The surface this binder covers on its target, a DUF3244 domain-containing protein, combines a tyrosine-rich strand with the start of the chain and nearby loops carrying lysine and arginine. The binder is a nanobody, numbered sequentially along its chain rather than by an antibody convention. All structures and binding outcomes described here are computed, not measured.

Target: MKEVSLPAAIVHLSVVLPRFSEVGSYNVNVSKDKTGSQIIATGAGNAVERDGGKVSVNVMLDLRAAKPGAYFLATVRGTDNGTYYYPLKIN

Starting nanobody: EVQLVESGGGLVQAGGSLGLSCSASGLTISEYDMGWYRQAPGKQREFVARIDWIDSTDYADTVKGRFTISRDNAKNTVYLQMNSLKPEDTAVYYCSSDYFGEEDYWGQGTLVTVSS

At the outset, the nanobody's CDR1 and CDR2 loops meet the target's Y84–P87 strand, CDR3 reaches target M1, K2 and R19, and framework residues Y37 and F47 rest against target F20. Mutations are always in the nanobody. Each mutant is compared with the baseline, the best design so far, which is initially the starting sequence.

S96T+G101K alters CDR3, where S96 hydrogen-bonds to target R19 and G101 grazes target K54. The mutant ranks lower, and the model cannot place it reliably. Threonine's branching or a new positive charge near K54 could be responsible, but the two cannot be separated.

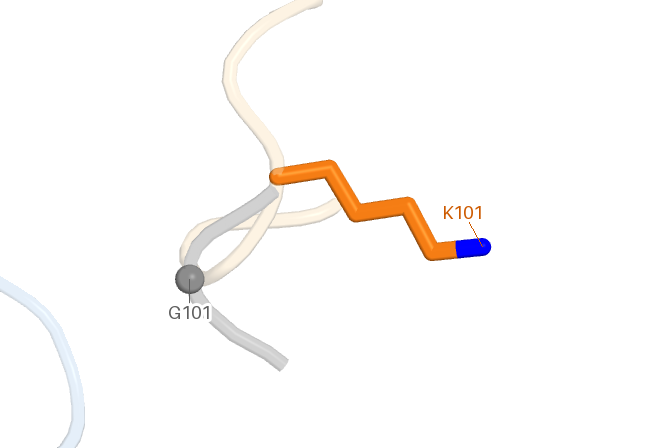
G101K, with no target residue near enough to draw; close-ups show old side chains in gray, new ones in orange and target residues in blue. Dashes in these pictures mark polar contacts in a single prediction; some don't hold up in repeat predictions, and the text doesn't count them.

In D98L+Y99R, the residues replaced lie against target R19 and K2, respectively. Predicted binding is far worse, with no dependable arrangement of the complex. Removing an acid beside an arginine while adding a base beside a lysine plausibly makes the loop a poorer electrostatic match.

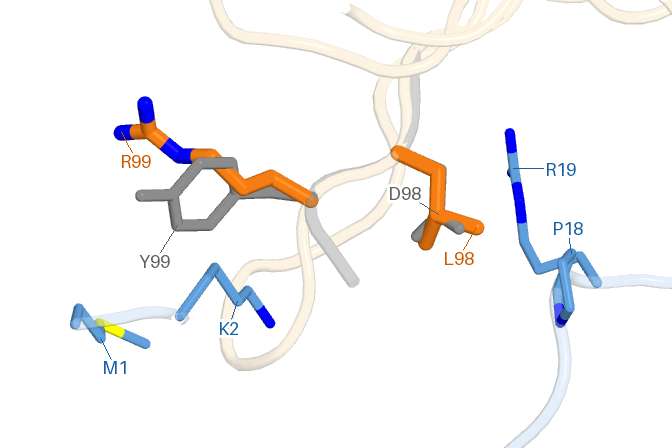
D98L+Y99R laid onto the baseline's pose, with target M1, K2, P18 and R19.

S30D changes a CDR1 serine that has no consistent contact with the target. The ranking is essentially unchanged, and the baseline stays. The aspartate finds no partner either, which probably explains why its charge matters so little.

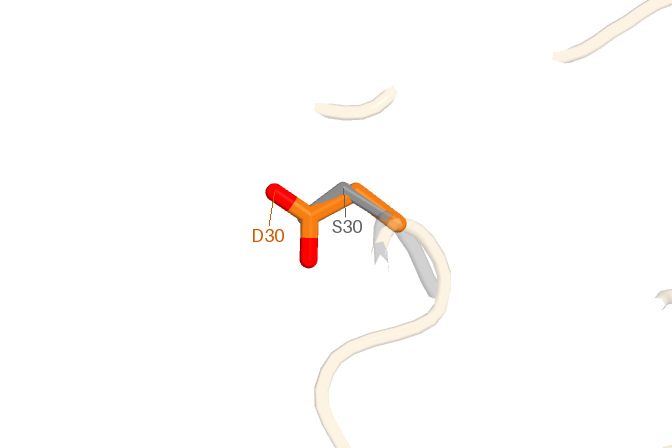
S30D, with no target residue close enough to be drawn.

Y99F removes only the hydroxyl from the tyrosine resting against target K2. This mutant is predicted to bind worse, and its position on the target becomes uncertain. The baseline shows no hydrogen bond from that hydroxyl, so the contacts do not explain the loss.

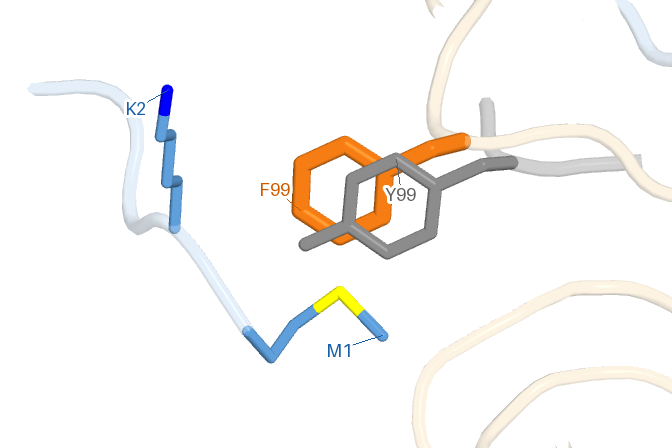
Y99F with target M1 and K2.

I54W+Y99I+F100W spans two loops. In CDR2, I54 touches target K34 and Y85; in CDR3, Y99 touches K2, and F100 meets K2, Y86 and P87. The combination ranks far lower and yields no trustworthy complex. Two bulky tryptophans may crowd the interface, although no single mutation can be blamed.

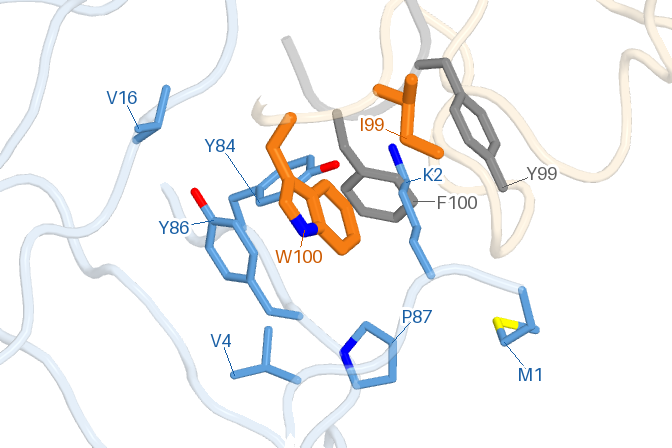
Y99I and F100W with target M1, K2, V4, V16, Y84, Y86 and P87.

D58E lengthens the CDR2 acid that forms a salt bridge with target R77. It ranks about level with the baseline and is not kept. Glutamate preserves the bridge, suggesting that charge matters more here than length. Elsewhere, nanobody K64 loses its salt bridge to target D80, while nanobody D61 no longer sits near the like charge of target E22, effects that may offset each other.

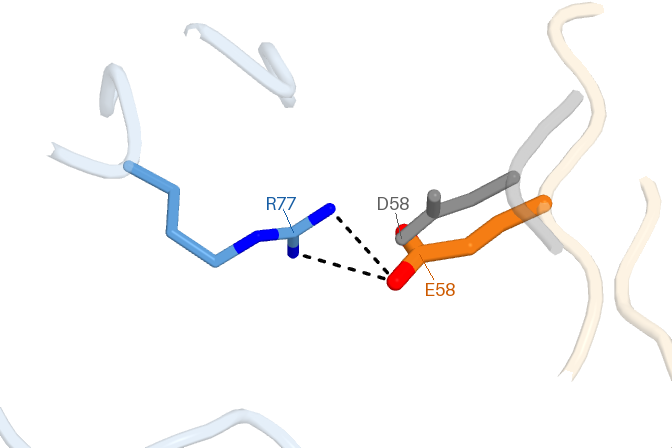
D58E with target R77.

S96T+Y99A+G101F replaces the serine bonded to target R19, the tyrosine against K2 and the glycine skimming K54. The mutant is predicted to bind far worse, and no clear docking emerges. Losing a flexible glycine while changing two nearby side chains may reshape CDR3.

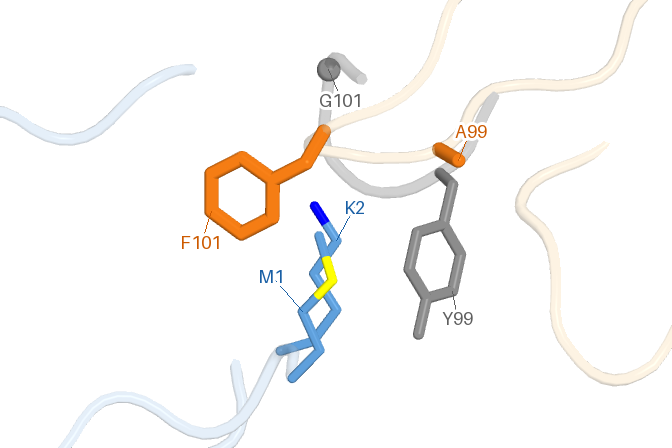
Y99A and G101F laid onto the baseline's pose, with target M1 and K2.

Y99W+F100D exchanges the two aromatic residues that flank target K2, the second of which also reaches Y86 and P87. The pair ranks lower. With the binder's placement unresolved, there are no new contacts to show which mutation costs more.

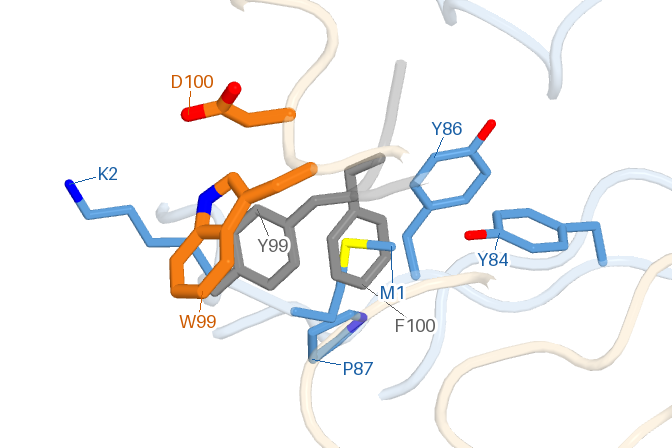
Y99W+F100D with target M1, K2, Y84, Y86 and P87.

D52Q+Y99E+F100Q changes the same two aromatics together with CDR2's D52, which lies against target Y84. This mutant is predicted to bind better and becomes the baseline. Q52 touches both Y84 and Y85 and hydrogen-bonds to the Y85 backbone, while neighboring W53 loses its own bond there and its contacts with Y84 and Y86. Q100 touches target M1, and E99 has no persistent partner. Nanobody Y37, R50 and I54 gain interactions with target R19, Y84 and K34, respectively. Glutamine's longer reach to the strand may help, but the gain belongs to the three mutations together. Evidently neither CDR3 ring is indispensable.

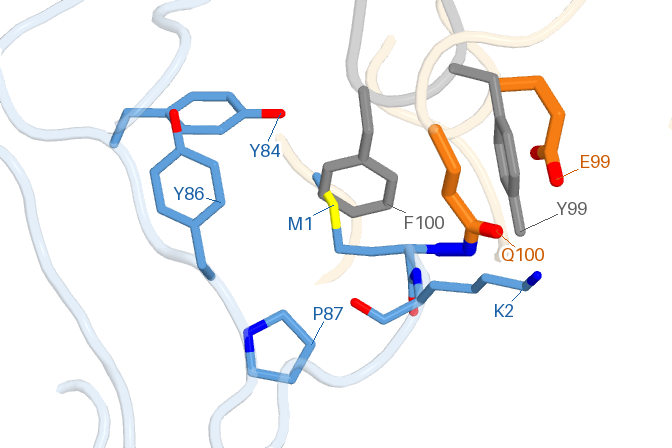
Y99E and F100Q with target M1, K2, Y84, Y86 and P87.

D33Y+D98E starts from this new baseline, in which CDR1's D33 touches and hydrogen-bonds to target Y84, and D98 lies against R19. It ranks higher, and both mutations are carried forward. Y33 contacts target M1, P18, Y84 and Y86 and bonds to the Y85 backbone, while E98 adds a bond to the R19 backbone. Nanobody R50 and Q52 gain hydrogen bonds to Y84 and the T83 backbone, and W53 reaches F72, although Y37 loses its bond to R19. A ring probably fills this largely nonpolar patch better than a small acid does, but E98 may share the credit.

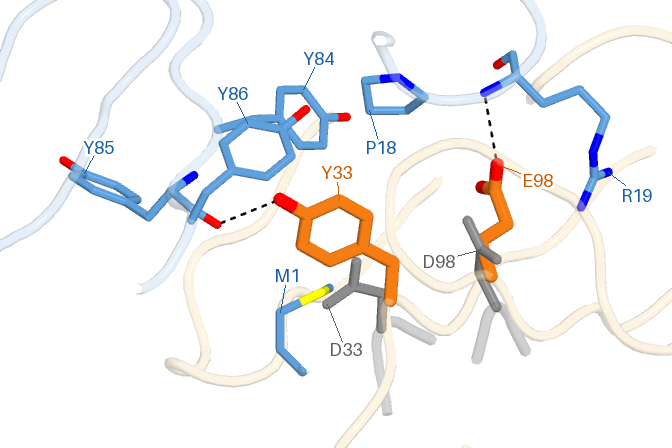
D33Y+D98E with target M1, P18, R19, Y84, Y85 and Y86.

Y33F takes the hydroxyl off that ring, which sits among target M1, P18, Y84 and Y86 and bonds to the Y85 backbone. Predicted binding is better again, making this the baseline. F33 keeps the same neighbors and gives up the hydrogen bond. The ring therefore seems to be the useful part: a polar group in such surroundings may cost more to strip of water than its bond repays.

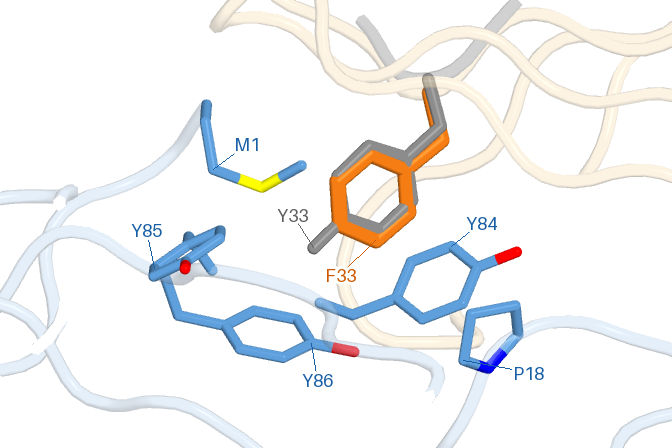
Y33F with target M1, P18, Y84, Y85 and Y86.

R50P replaces a CDR2 arginine that lies against target P18 and Y84 and hydrogen-bonds to Y84 and the R19 backbone. The mutant ranks far lower and cannot be positioned with confidence. Proline lacks the reach and the donors for those bonds, and it may also distort the nanobody's backbone.

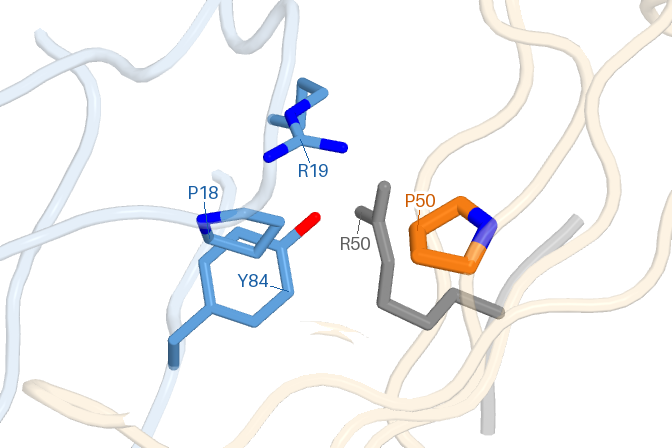
R50P with target P18, R19 and Y84.

W53I concerns a tryptophan that now spans target M1, F72, Y85, Y86 and P87 and bonds to the Y85 backbone. It is predicted to bind far worse. Isoleucine retains only M1, and nanobody E99 loses a contact with K2 that it makes in the baseline. Hydrophobicity alone appears insufficient without the breadth of the indole ring.

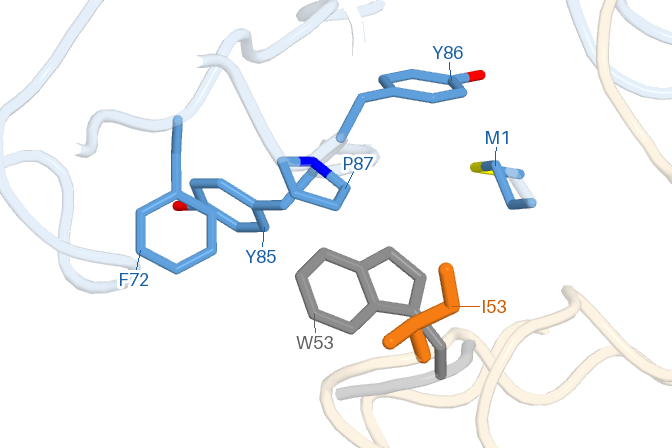
W53I with target M1, F72, Y85, Y86 and P87.

R50W+W53V changes both the arginine bridging target P18, R19 and Y84 and the tryptophan over F72 and Y85–P87. The result ranks far lower, with no credible binding geometry. Valine probably falls short as isoleucine does, and a tryptophan at position 50 evidently does not compensate.

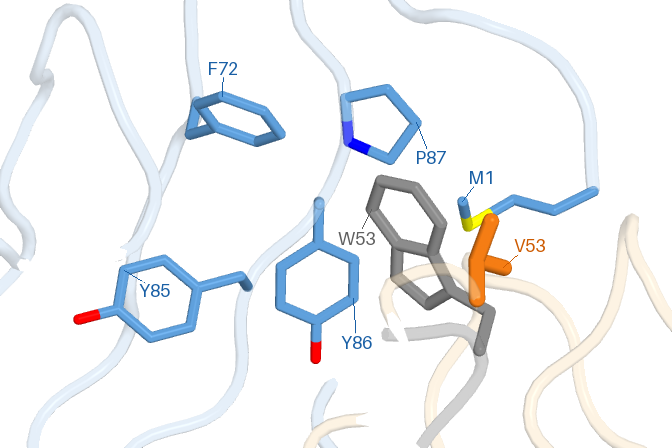
W53V with target M1, F72, Y85, Y86 and P87.

W53A+G101D pairs a change at that broadly engaged tryptophan with one at a glycine that no longer touches the target consistently. Binding is predicted to be far worse. A53 holds no lasting contact, D101 only brushes target V16, and E99 loses both its contact with K2 and its bond to that residue's backbone. Given W53I, the missing indole is the likelier cause.

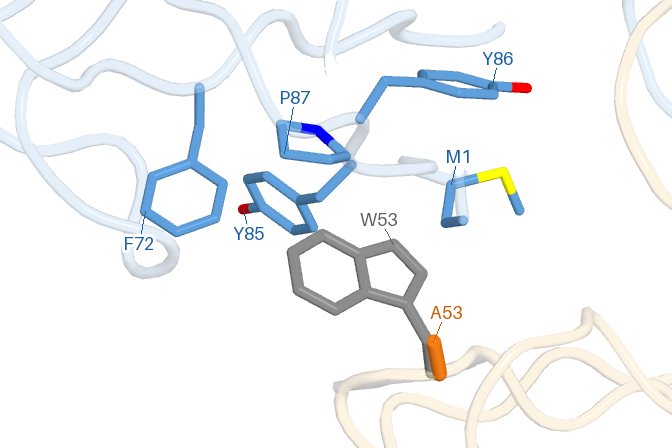
W53A with target M1, F72, Y85, Y86 and P87.

Y32H+F33V alters CDR1, where Y32 lightly touches target M1 and F33 sits among M1, P18, Y84 and Y86. This mutant ranks far lower, leaving the model without a convincing complex. Valine is probably too small to span the patch, though the histidine may also contribute.

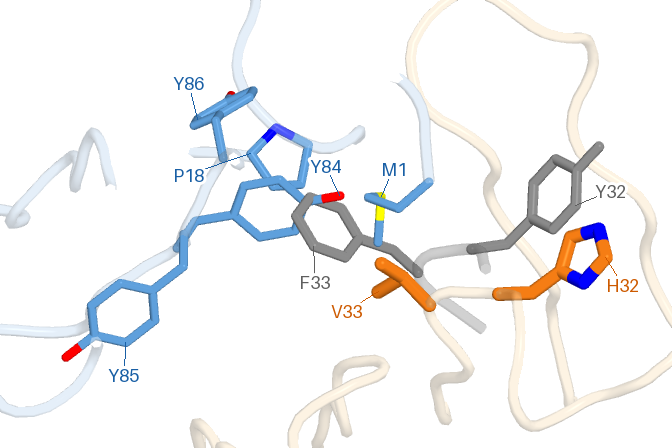
Y32H+F33V with target M1, P18, Y84, Y85 and Y86.

The best design overall is the one reached with Y33F, which carries D33F+D52Q+D98E+Y99E+F100Q relative to the start. It is predicted to bind far better than the starting nanobody, through a confidently modelled interface.

Final nanobody: EVQLVESGGGLVQAGGSLGLSCSASGLTISEYFMGWYRQAPGKQREFVARIQWIDSTDYADTVKGRFTISRDNAKNTVYLQMNSLKPEDTAVYYCSSEEQGEEDYWGQGTLVTVSS

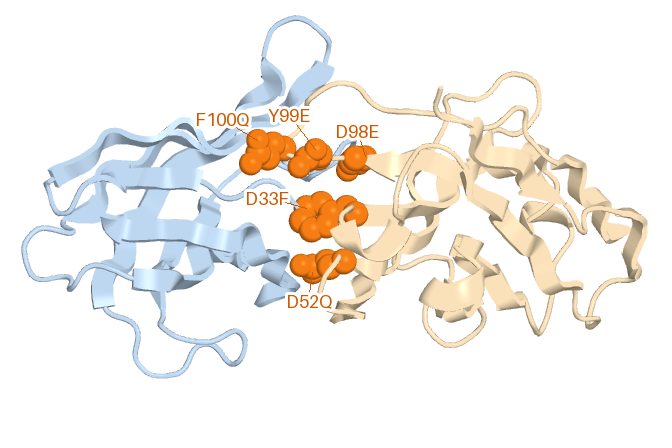
The final complex, with the target in pale blue, the nanobody in pale orange and side chains that differ from the start as orange spheres.

For this target, the predictions favor two aromatic anchors on the binder: phenylalanine, ahead of tyrosine, at position 33 among target M1, P18, Y84 and Y86, and tryptophan at 53 across M1, F72 and Y85–P87. Beside them, the favored design uses long hydrogen-bonding side chains, with R50 reaching Y84 and the R19 backbone and Q52 reaching the T83 and Y85 backbone. Acids face the target's bases: aspartate or glutamate at 58 for R77, E98 and D104 at R19, and E99 at K2. Support for Q52, E98, E99 and Q100 comes only from combined mutations, and D104 and the framework contacts of Y37 and F47 with F20 are untested. The predictions argue against small or aliphatic replacements for either anchor, against proline at 50 and, more tentatively, against added positive charge in CDR3.